Nanobody mutations against a Spartinivicinus NTF2 fold immunity protein

The binder covers a surface of the NTF2 fold immunity protein domain-containing protein from Spartinivicinus where the end of a helix lies beside several strands and their adjoining loops. The surface mixes hydrophobic side chains with polar groups and exposed backbone. All structures and binding effects described here come from computation, and none is measured.

Target, possibly one domain of the full protein: MLQLGPNLIQFQAAKELSEHCPAAKEIQQELVNINQQTGIKWVFANGFWDQTKNKCSVIYHHSSEPVNEEYQLTVFAKQTENGWQVSHQLKQPN

Starting nanobody (VHH): EVQLVESGGGVVQPGGSLRLSCVASRITFSKNIIAWYRQTPGNQRDWLATILSKASTNYADSVKGRFTVSRDNAKNTVYLQMNSLRPEDTALYYCRDFNTQYWGQGTLVTVSS

Co-folded model of the target and the binder:
């Protein structure tokens, strides 16, 4: 885990997700849903906890054959009055 | 947001073949990840196949070896080639862009004698 500022932490191991992200279960469930709906097994790369925004951001990669294609999936969880709002964003290769 | 339209469904006998099409109606989607699903009454949509922007593919075990997904980016079209069809392949078939929650009307495939 790396402290990037007074309210921002980066973590680089999947096991650290539940230690630093209060919405770890929500993030993990969204990833399970995405994997099931696409058949892609997204692999943890790193994550962020932003205490000012009460937001987790977790970055996953997909390494598919043939090589040279790196897809990034970011899963977000942001606290709202109604609980954790979960969303995702895919960054496609150039 | 991309809108996709499925077509090519019909009635075939067991062992037959069909090719489904998934066409973007409004914009070029050559870099999009597209997946195929099917649904029978009373059940959730089942994932079948995914094609990535550079044509890498993934398949559900139930269709691997029988179904092939491909793309023709010049035509904004993704295809699902279905061979060796079985009665249990009877379903409403959908395609979807990975980044949207849009579901089209689907295209019906019926496999029966």
């Amino acid at each position: 885990m790396l402290q990037l500022g007074p309210n921002l932490i980066q973590f680089q191991a999947a096991k650290e997700l539940s230690e630093h992200c209060p919405a770890a279960k929500e993030i993990q469930q969204e990833l399970v849903n995405i994997n099931q709906q696409t058949g892609i097994k997204w692999v943890f790369a790193n994550g962020f906890w932003d205490q000012t925004k009460n937001k987790c951001s977790v970055i996953y990669h997909h390494s598919s054959e043939p090589v040279n294609e790196e897809y990034q999936l970011t899963v977000f969880a942001k606290q709202t009055e109604n609980g954790w709002q979960v969303s995702h964003q895919l960054k496609q290769p150039n | 947001e991309v809108q996709l339209v499925e077509s090519g469904g019909g009635v075939v006998q067991p062992g037959g073949s069909l090719r489904l099409s998934c066409v973007a109606s409004r914009i070029t989607f050559s870099k999009n990840i597209i997946a195929w699903y099917r649904q029978t009454p009373g059940n959730q949509r089942d994932w079948l196949a995914t094609i990535l922007s550079k044509a890498s593919t993934n398949y559900a075990d139930s269709v691997k070896g029988r179904f092939t997904v491909s793309r023709d980016n010049a035509k904004n079209t993704v295809y699902l080639q279905m061979n060796s069809l079985r009665p249990e392949d009877t379903a409403l078939y959908y395609c979807r862009d990975f980044n949207t929650q849009y579901w089209g009307q689907g295209t019906l495939v019926t496999v029966s004698s």

Numbering is sequential along each chain, not by an antibody scheme. Each trial mutates the current lead, the best binder so far, and is compared with it.

Trial 1. K54→N replaces a CDR2 lysine that lies against target E69 and forms a salt bridge with it. With this mutation, the binder is predicted to bind far less tightly, and the starting design remains the lead. The variant cannot be placed reliably on the target. Asparagine is short and neutral, so loss of the charge pair is a likely cause.

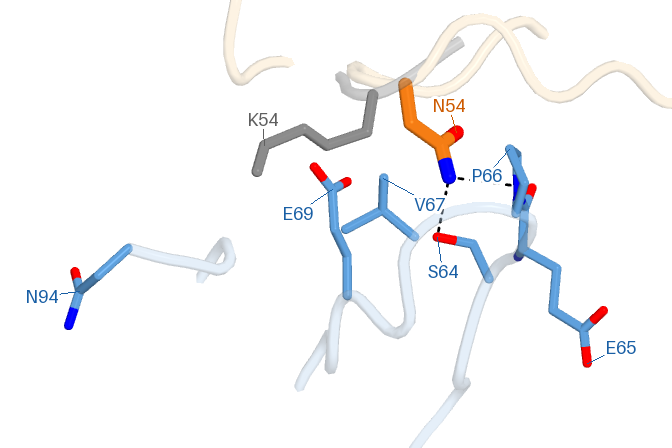
K54→N near target E65 and E69, with the old side chain gray, the new one orange and target residues blue. Throughout, dashed lines are the polar contacts of just the one model drawn; a bond that most other predictions lack is treated as absent in the text.

Trial 2. T50→D alters a CDR2 threonine that hydrogen-bonds to the backbone of target T38. Per the model, binding moves sharply downward, and the mutation is dropped. No dependable binding geometry emerges. Aspartate lacks the hydroxyl donor and probably brings an unfavorable charge close to backbone oxygen.

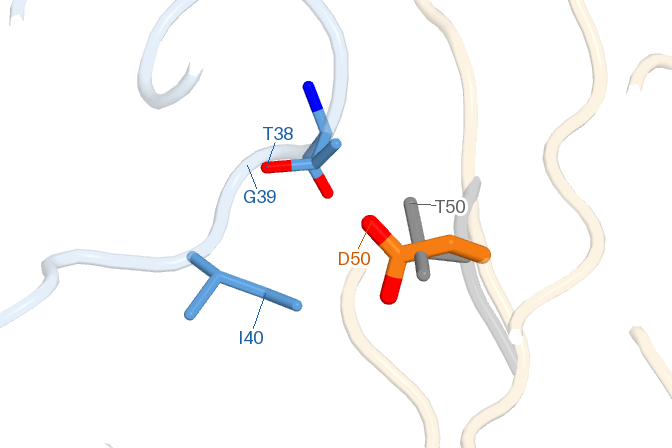
T50→D, overlaid on the earlier pose, with target T38, G39 and I40.

Trial 3. K31→P changes a CDR1 residue whose backbone hydrogen-bonds to target Q92. Following this mutation, the binder is expected to bind about as tightly as the current lead, which is retained. The proline makes no lasting contact, and binder W47 loses its hydrogen bond to the target T38 backbone. Neither bond appears essential.

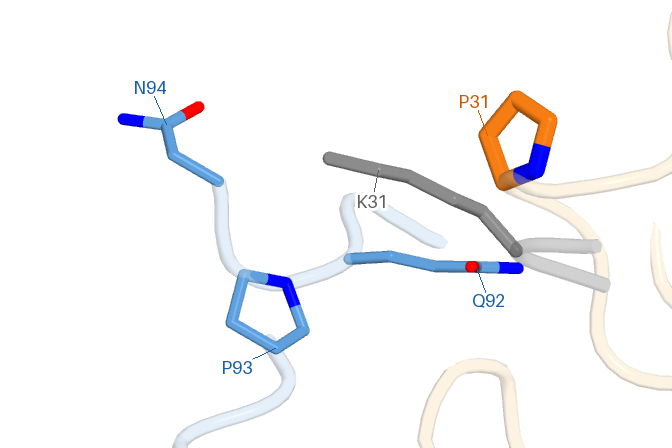
K31→P beside target Q92, P93 and N94.

Trial 4. A35→G removes a CDR1 methyl group that only grazes target Q37. Predicted affinity stays about the same, and the lead is unchanged. Glycine has no persistent contact. Binder W47 loses its bond to target T38, while the binder K54 backbone gains one to target Y71. The methyl group seems to contribute little.

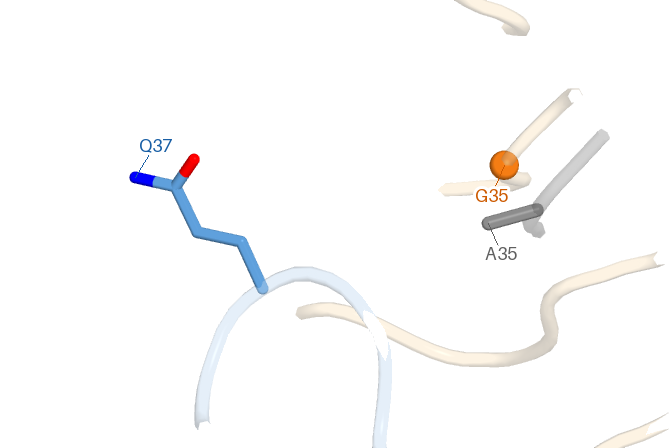
A35→G beside target Q37.

Trial 5. F98→M replaces a CDR3 ring that rests on target I34, T38, L73 and L90. With methionine, the modelled binder holds the target about as tightly, so F98 stays. M98 only brushes target T38 and L90, and binder W47 loses its bond to T38. New hydrogen bonds, from binder N32 to target Q92 and from binder Q101 to the target H88 backbone, may offset the reduced packing.

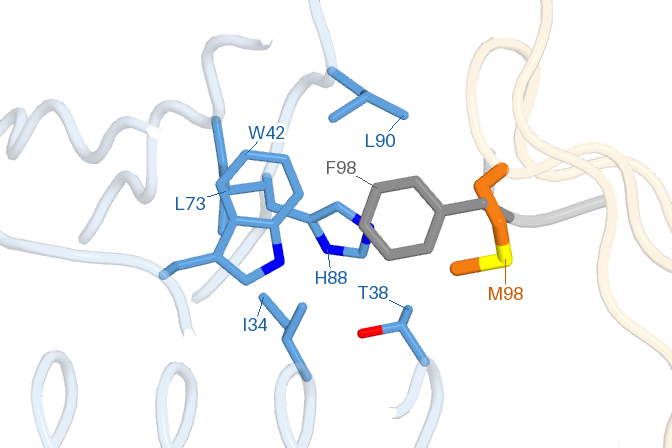
F98→M among target I34, T38, L73 and L90.

Trial 6. S56→G removes a CDR2 hydroxyl that hydrogen-bonds to the backbone of target E65. Per the model, binding moves downward, and the mutation is not kept. The variant's placement is uncertain. Having no side chain, glycine may leave the loop too flexible or with too little surface to offer.

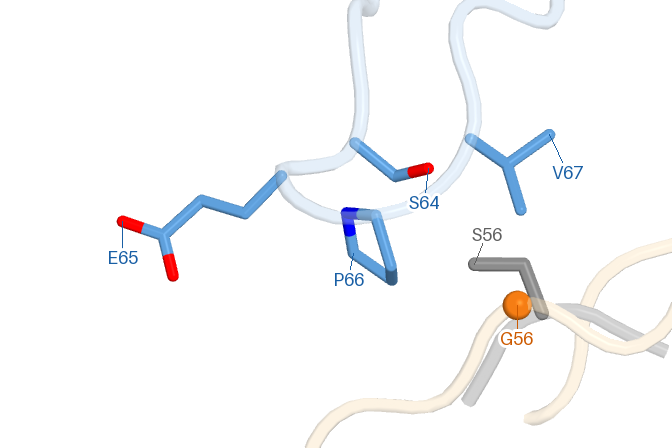
S56→G beside target residues S64 to V67.

Trial 7. S53→V + N58→Q + F98→S alters CDR2 and CDR3 together. Binder S53 hydrogen-bonds to target Y71 through backbone and side chain, binder N58 lightly contacts target G39 and I40, and binder F98 covers the hydrophobic patch around target I34 and L90. Following these mutations, the binder is expected to bind far less tightly, and the set is discarded. No trustworthy complex is obtained. Losing the hydroxyl at 53 or the ring at 98 could contribute, but the effects cannot be separated.

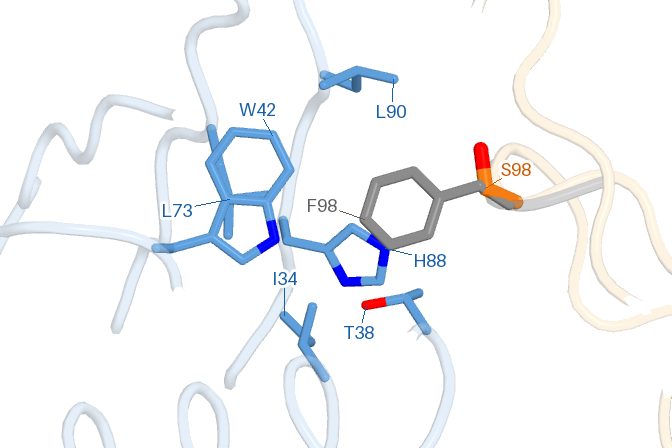
F98→S, overlaid on the earlier pose, with target I34, T38, L73 and L90.

Trial 8. S56→I puts a branched hydrophobic residue in place of the serine bonded to the target E65 backbone. Predicted affinity goes up, and this variant becomes the current lead. I56 itself only skims target H62 and N68. In CDR1, K31 trades its backbone bond to target Q92 for one to Y71 and meets P93, while binder N32 bonds to Q92. Binder Y37 and K54 lose packing on target Q37 and E69, respectively. The serine's bond is evidently dispensable. Isoleucine may help by restraining the loop, the opposite of glycine, and subtly reseating the binder.

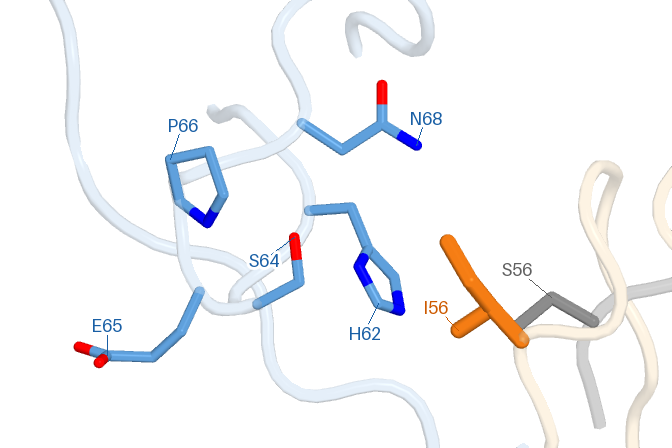
S56→I near target H62, S64, E65 and N68.

Trial 9. Q101→N shortens a CDR3 residue that has no stable contact with the target. With this mutation, the binder is predicted to bind less tightly, so Q101 stays. N101 makes no stable contact either. Binder Y37 and R96 gain contacts with target Q37, while binder S53, N58 and F98 lose packing on target Y71, G39 and L73, respectively. The effect seems indirect, and the contacts do not clearly explain it.

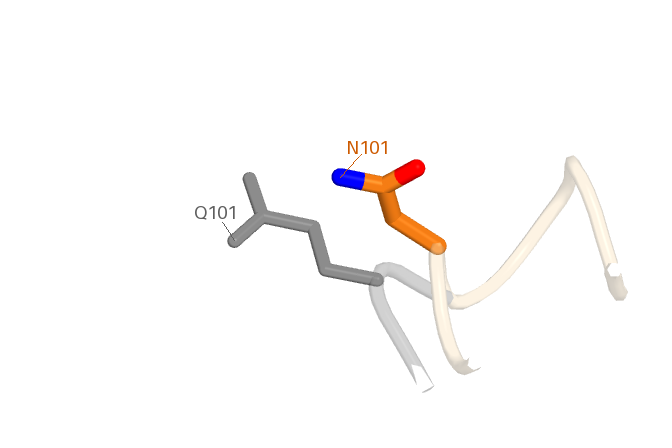
Q101→N, with no target residue close enough to be drawn.

Trial 10. N32→G + I33→V + F98→Y alters CDR1 and CDR3. Binder N32 hydrogen-bonds to target Q92, binder I33 sits against target I40, W42, Y71 and L90, and binder F98 contacts target I34, T38, L73, H88 and L90. Per the model, binding moves steeply downward, and the lead stands. The variant finds no reliable position. A looser CDR1, a smaller hydrophobic residue at 33 and a hydroxyl in a nonpolar site are all possible causes.

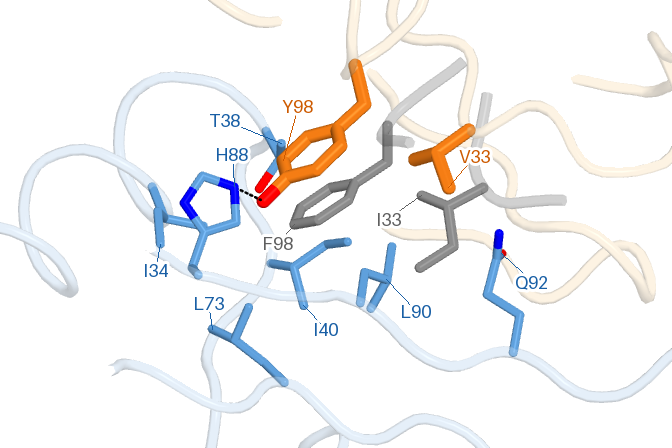
I33→V and F98→Y with target I34, T38, I40, L73 and L90.

Trial 11. N32→H + L52→I + N58→I changes the binder's hydrogen-bond partner for target Q92, a leucine lying on target I40, H62 and Y71, and an asparagine resting on target G39. Following these mutations, the binder is expected to bind more tightly, and all three are carried forward. H32 contacts Q92 only lightly, I52 keeps the leucine's packing and adds a backbone bond to Y71, and I58 covers both G39 and I40. Binder I56 now meets target S64, and binder Q101 bonds to the target H88 backbone. Binder S53 loses its bonds to Y71, and binder K31 leaves target P93. Fuller hydrophobic cover of I40 is a plausible benefit, although no single mutation can be credited.

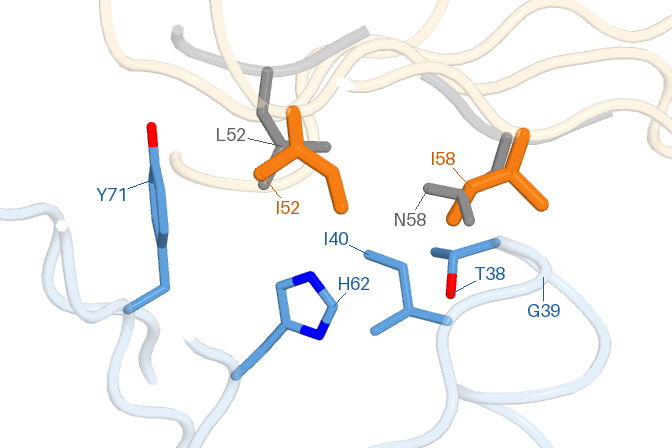
L52→I and N58→I with target G39, I40, H62 and Y71.

Trial 12. F98→W enlarges the ring that contacts target I34, T38, L73, H88 and L90. Predicted affinity goes up, and the variant becomes the current lead. W98 keeps I34, T38 and H88 and reaches target Q37, but no longer rests on L73 or L90. Binder N99 loses a hydrogen bond to target Q92. The broader indole probably fits the end of the helix better than phenylalanine or methionine does.

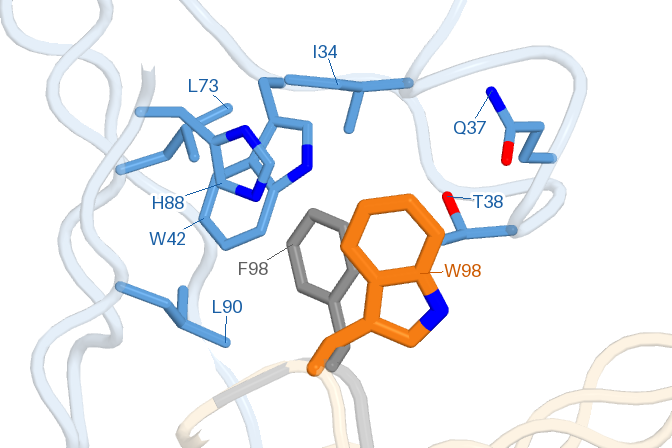
F98→W among target I34, Q37, T38, H88 and L90.

Trial 13. I52→V trims a side chain lying on target I40 and Y71. With valine, the binder is predicted to bind about as tightly, and I52 is retained. V52 contacts target I40, H62 and Y71, with a backbone bond to Y71, while binder I56 gains target H62 and V67. The smaller branched residue apparently covers this site adequately.

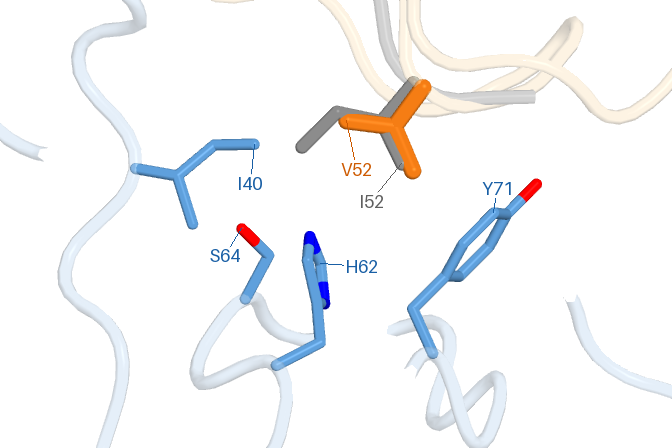
I52→V with target I40, H62 and Y71.

Trial 14. A55→P changes a CDR2 residue in glancing contact with target E65. Per the model, binding moves neither clearly up nor down, and A55 stays. Proline just reaches target V67, suggesting that the loop accepts the constraint without gaining a useful contact.

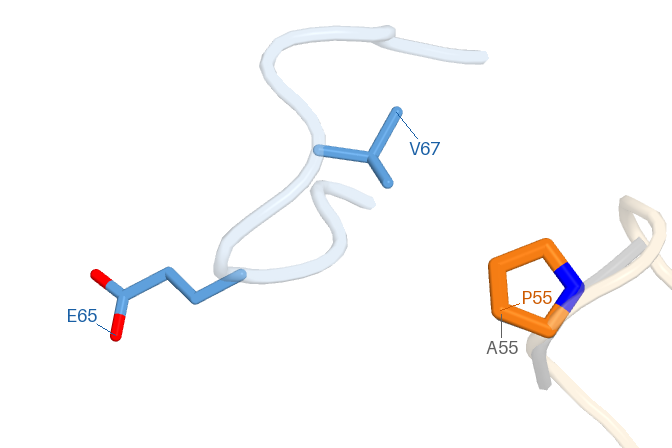
A55→P near target E65 and V67.

Trial 15. A55→T adds a hydroxyl and a branch to the same alanine at the edge of target E65. Following this mutation, the binder is expected to bind about as tightly as the current lead, which is kept. Threonine finds no consistent partner, as might be expected of a peripheral position.

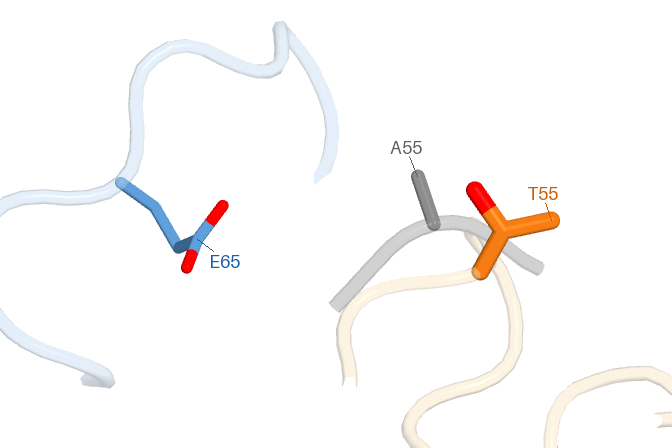
A55→T near target E65.

Trial 16. H32→T + T50→S + A55→Y alters CDR1 and CDR2. In the current lead, H32 hydrogen-bonds to target Q92, T50 bonds to the target T38 backbone and contacts I40, and A55 grazes target E65. Predicted affinity goes down sharply, and the set is rejected. T32 only brushes Q92, S50 keeps its bond but loses I40, and Y55 finds no lasting contact. Binder K31 shifts from target Q92 to P93, and binder W47 regains its bond to T38, while binder W98 and Q101 lose their contact with target Q37 and bond to H88, respectively. Shortening residues 32 and 50 may loosen the interface, but neither change is tested alone.

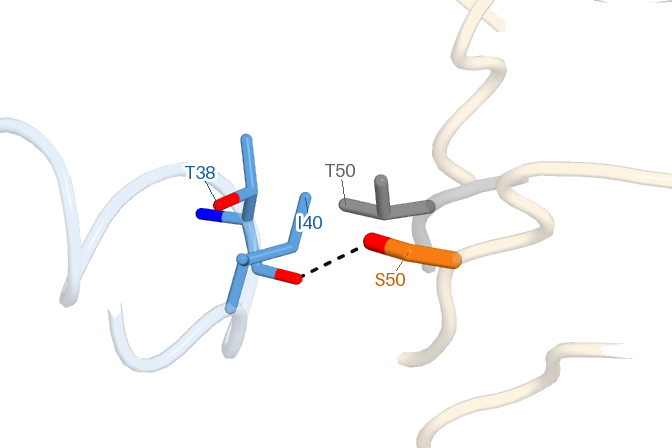
T50→S beside target T38 and I40.

Trial 17. H32→S + I52→L + I56→V changes the binder residues that meet target Q92, the I40 and Y71 pair, and S64, respectively. With these mutations, the binder is predicted to bind far less tightly, and the lead is unchanged. The binder shifts on the target: S32 loses steady contact, L52 retains I40 and Y71, and V56 scarcely reaches S64. Binder K31 gives up its bonds to target Y71 and N94 and its packing on Q92, bonding to Q92 through its backbone instead. Binder W47 and S53 regain bonds to target T38 and Y71. Lost reach at 32 and 56 may unseat the loops, although the individual effects are unresolved.

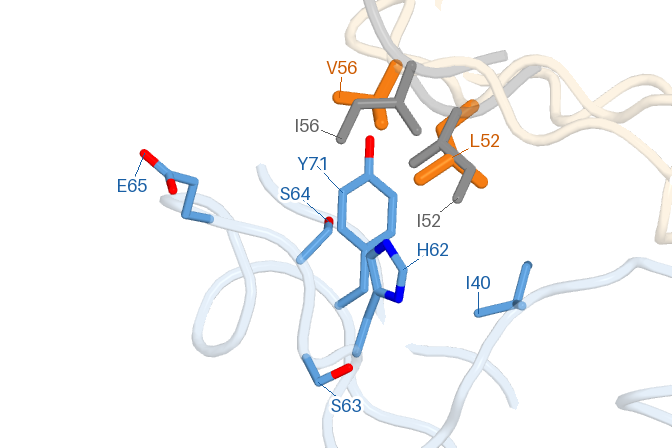
I52→L and I56→V with target I40, H62, S64 and Y71.

The best design is that of trial 12, carrying N32→H + L52→I + S56→I + N58→I + F98→W. Its modelled interface is confident, and it is predicted to bind far more tightly than the starting nanobody.

Final nanobody: EVQLVESGGGVVQPGGSLRLSCVASRITFSKHIIAWYRQTPGNQRDWLATIISKAITIYADSVKGRFTVSRDNAKNTVYLQMNSLRPEDTALYYCRDWNTQYWGQGTLVTVSS

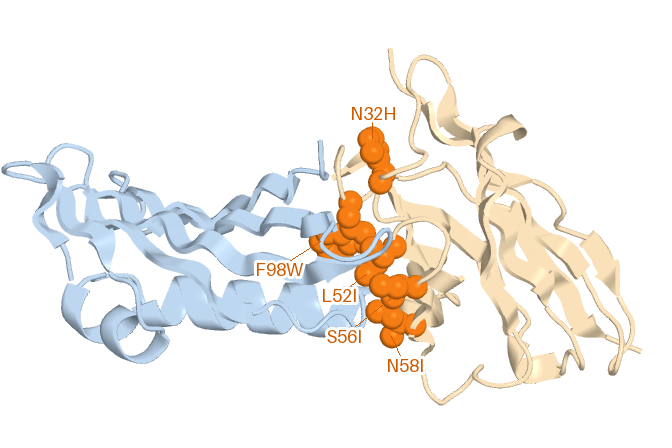
The final complex, with the target pale blue, the binder pale orange and side chains that differ from the start as orange spheres.

For this target, the predictions favor hydrophobic cover bordered by hydrogen bonds. Target I40 and Y71 are covered by branched aliphatic residues at binder positions 33 and 52, with I58 extending over target G39 and I40. Position 52 also accepts valine. The helix end at target I34, Q37 and T38 suits tryptophan at binder 98, alongside framework Y37 and W47. Isoleucine is favored over serine or glycine at binder 56, near target S64. Threonine at binder 50 offers both a hydroxyl for the target T38 backbone and packing against I40. Around the edge, binder K31 bonds to target Y71 and N94, binder H32 to target Q92, and binder Q101 to the target H88 backbone.

The predictions disfavor aspartate at binder 50, glycine at 56, and asparagine at 101 or 54, although the K54 salt bridge is not among the final design's steady contacts. Every combination placing a small residue at binder 32 fares much worse, but always alongside other mutations. The single mutations tried at binder positions 31, 35 and 55 make little predicted difference.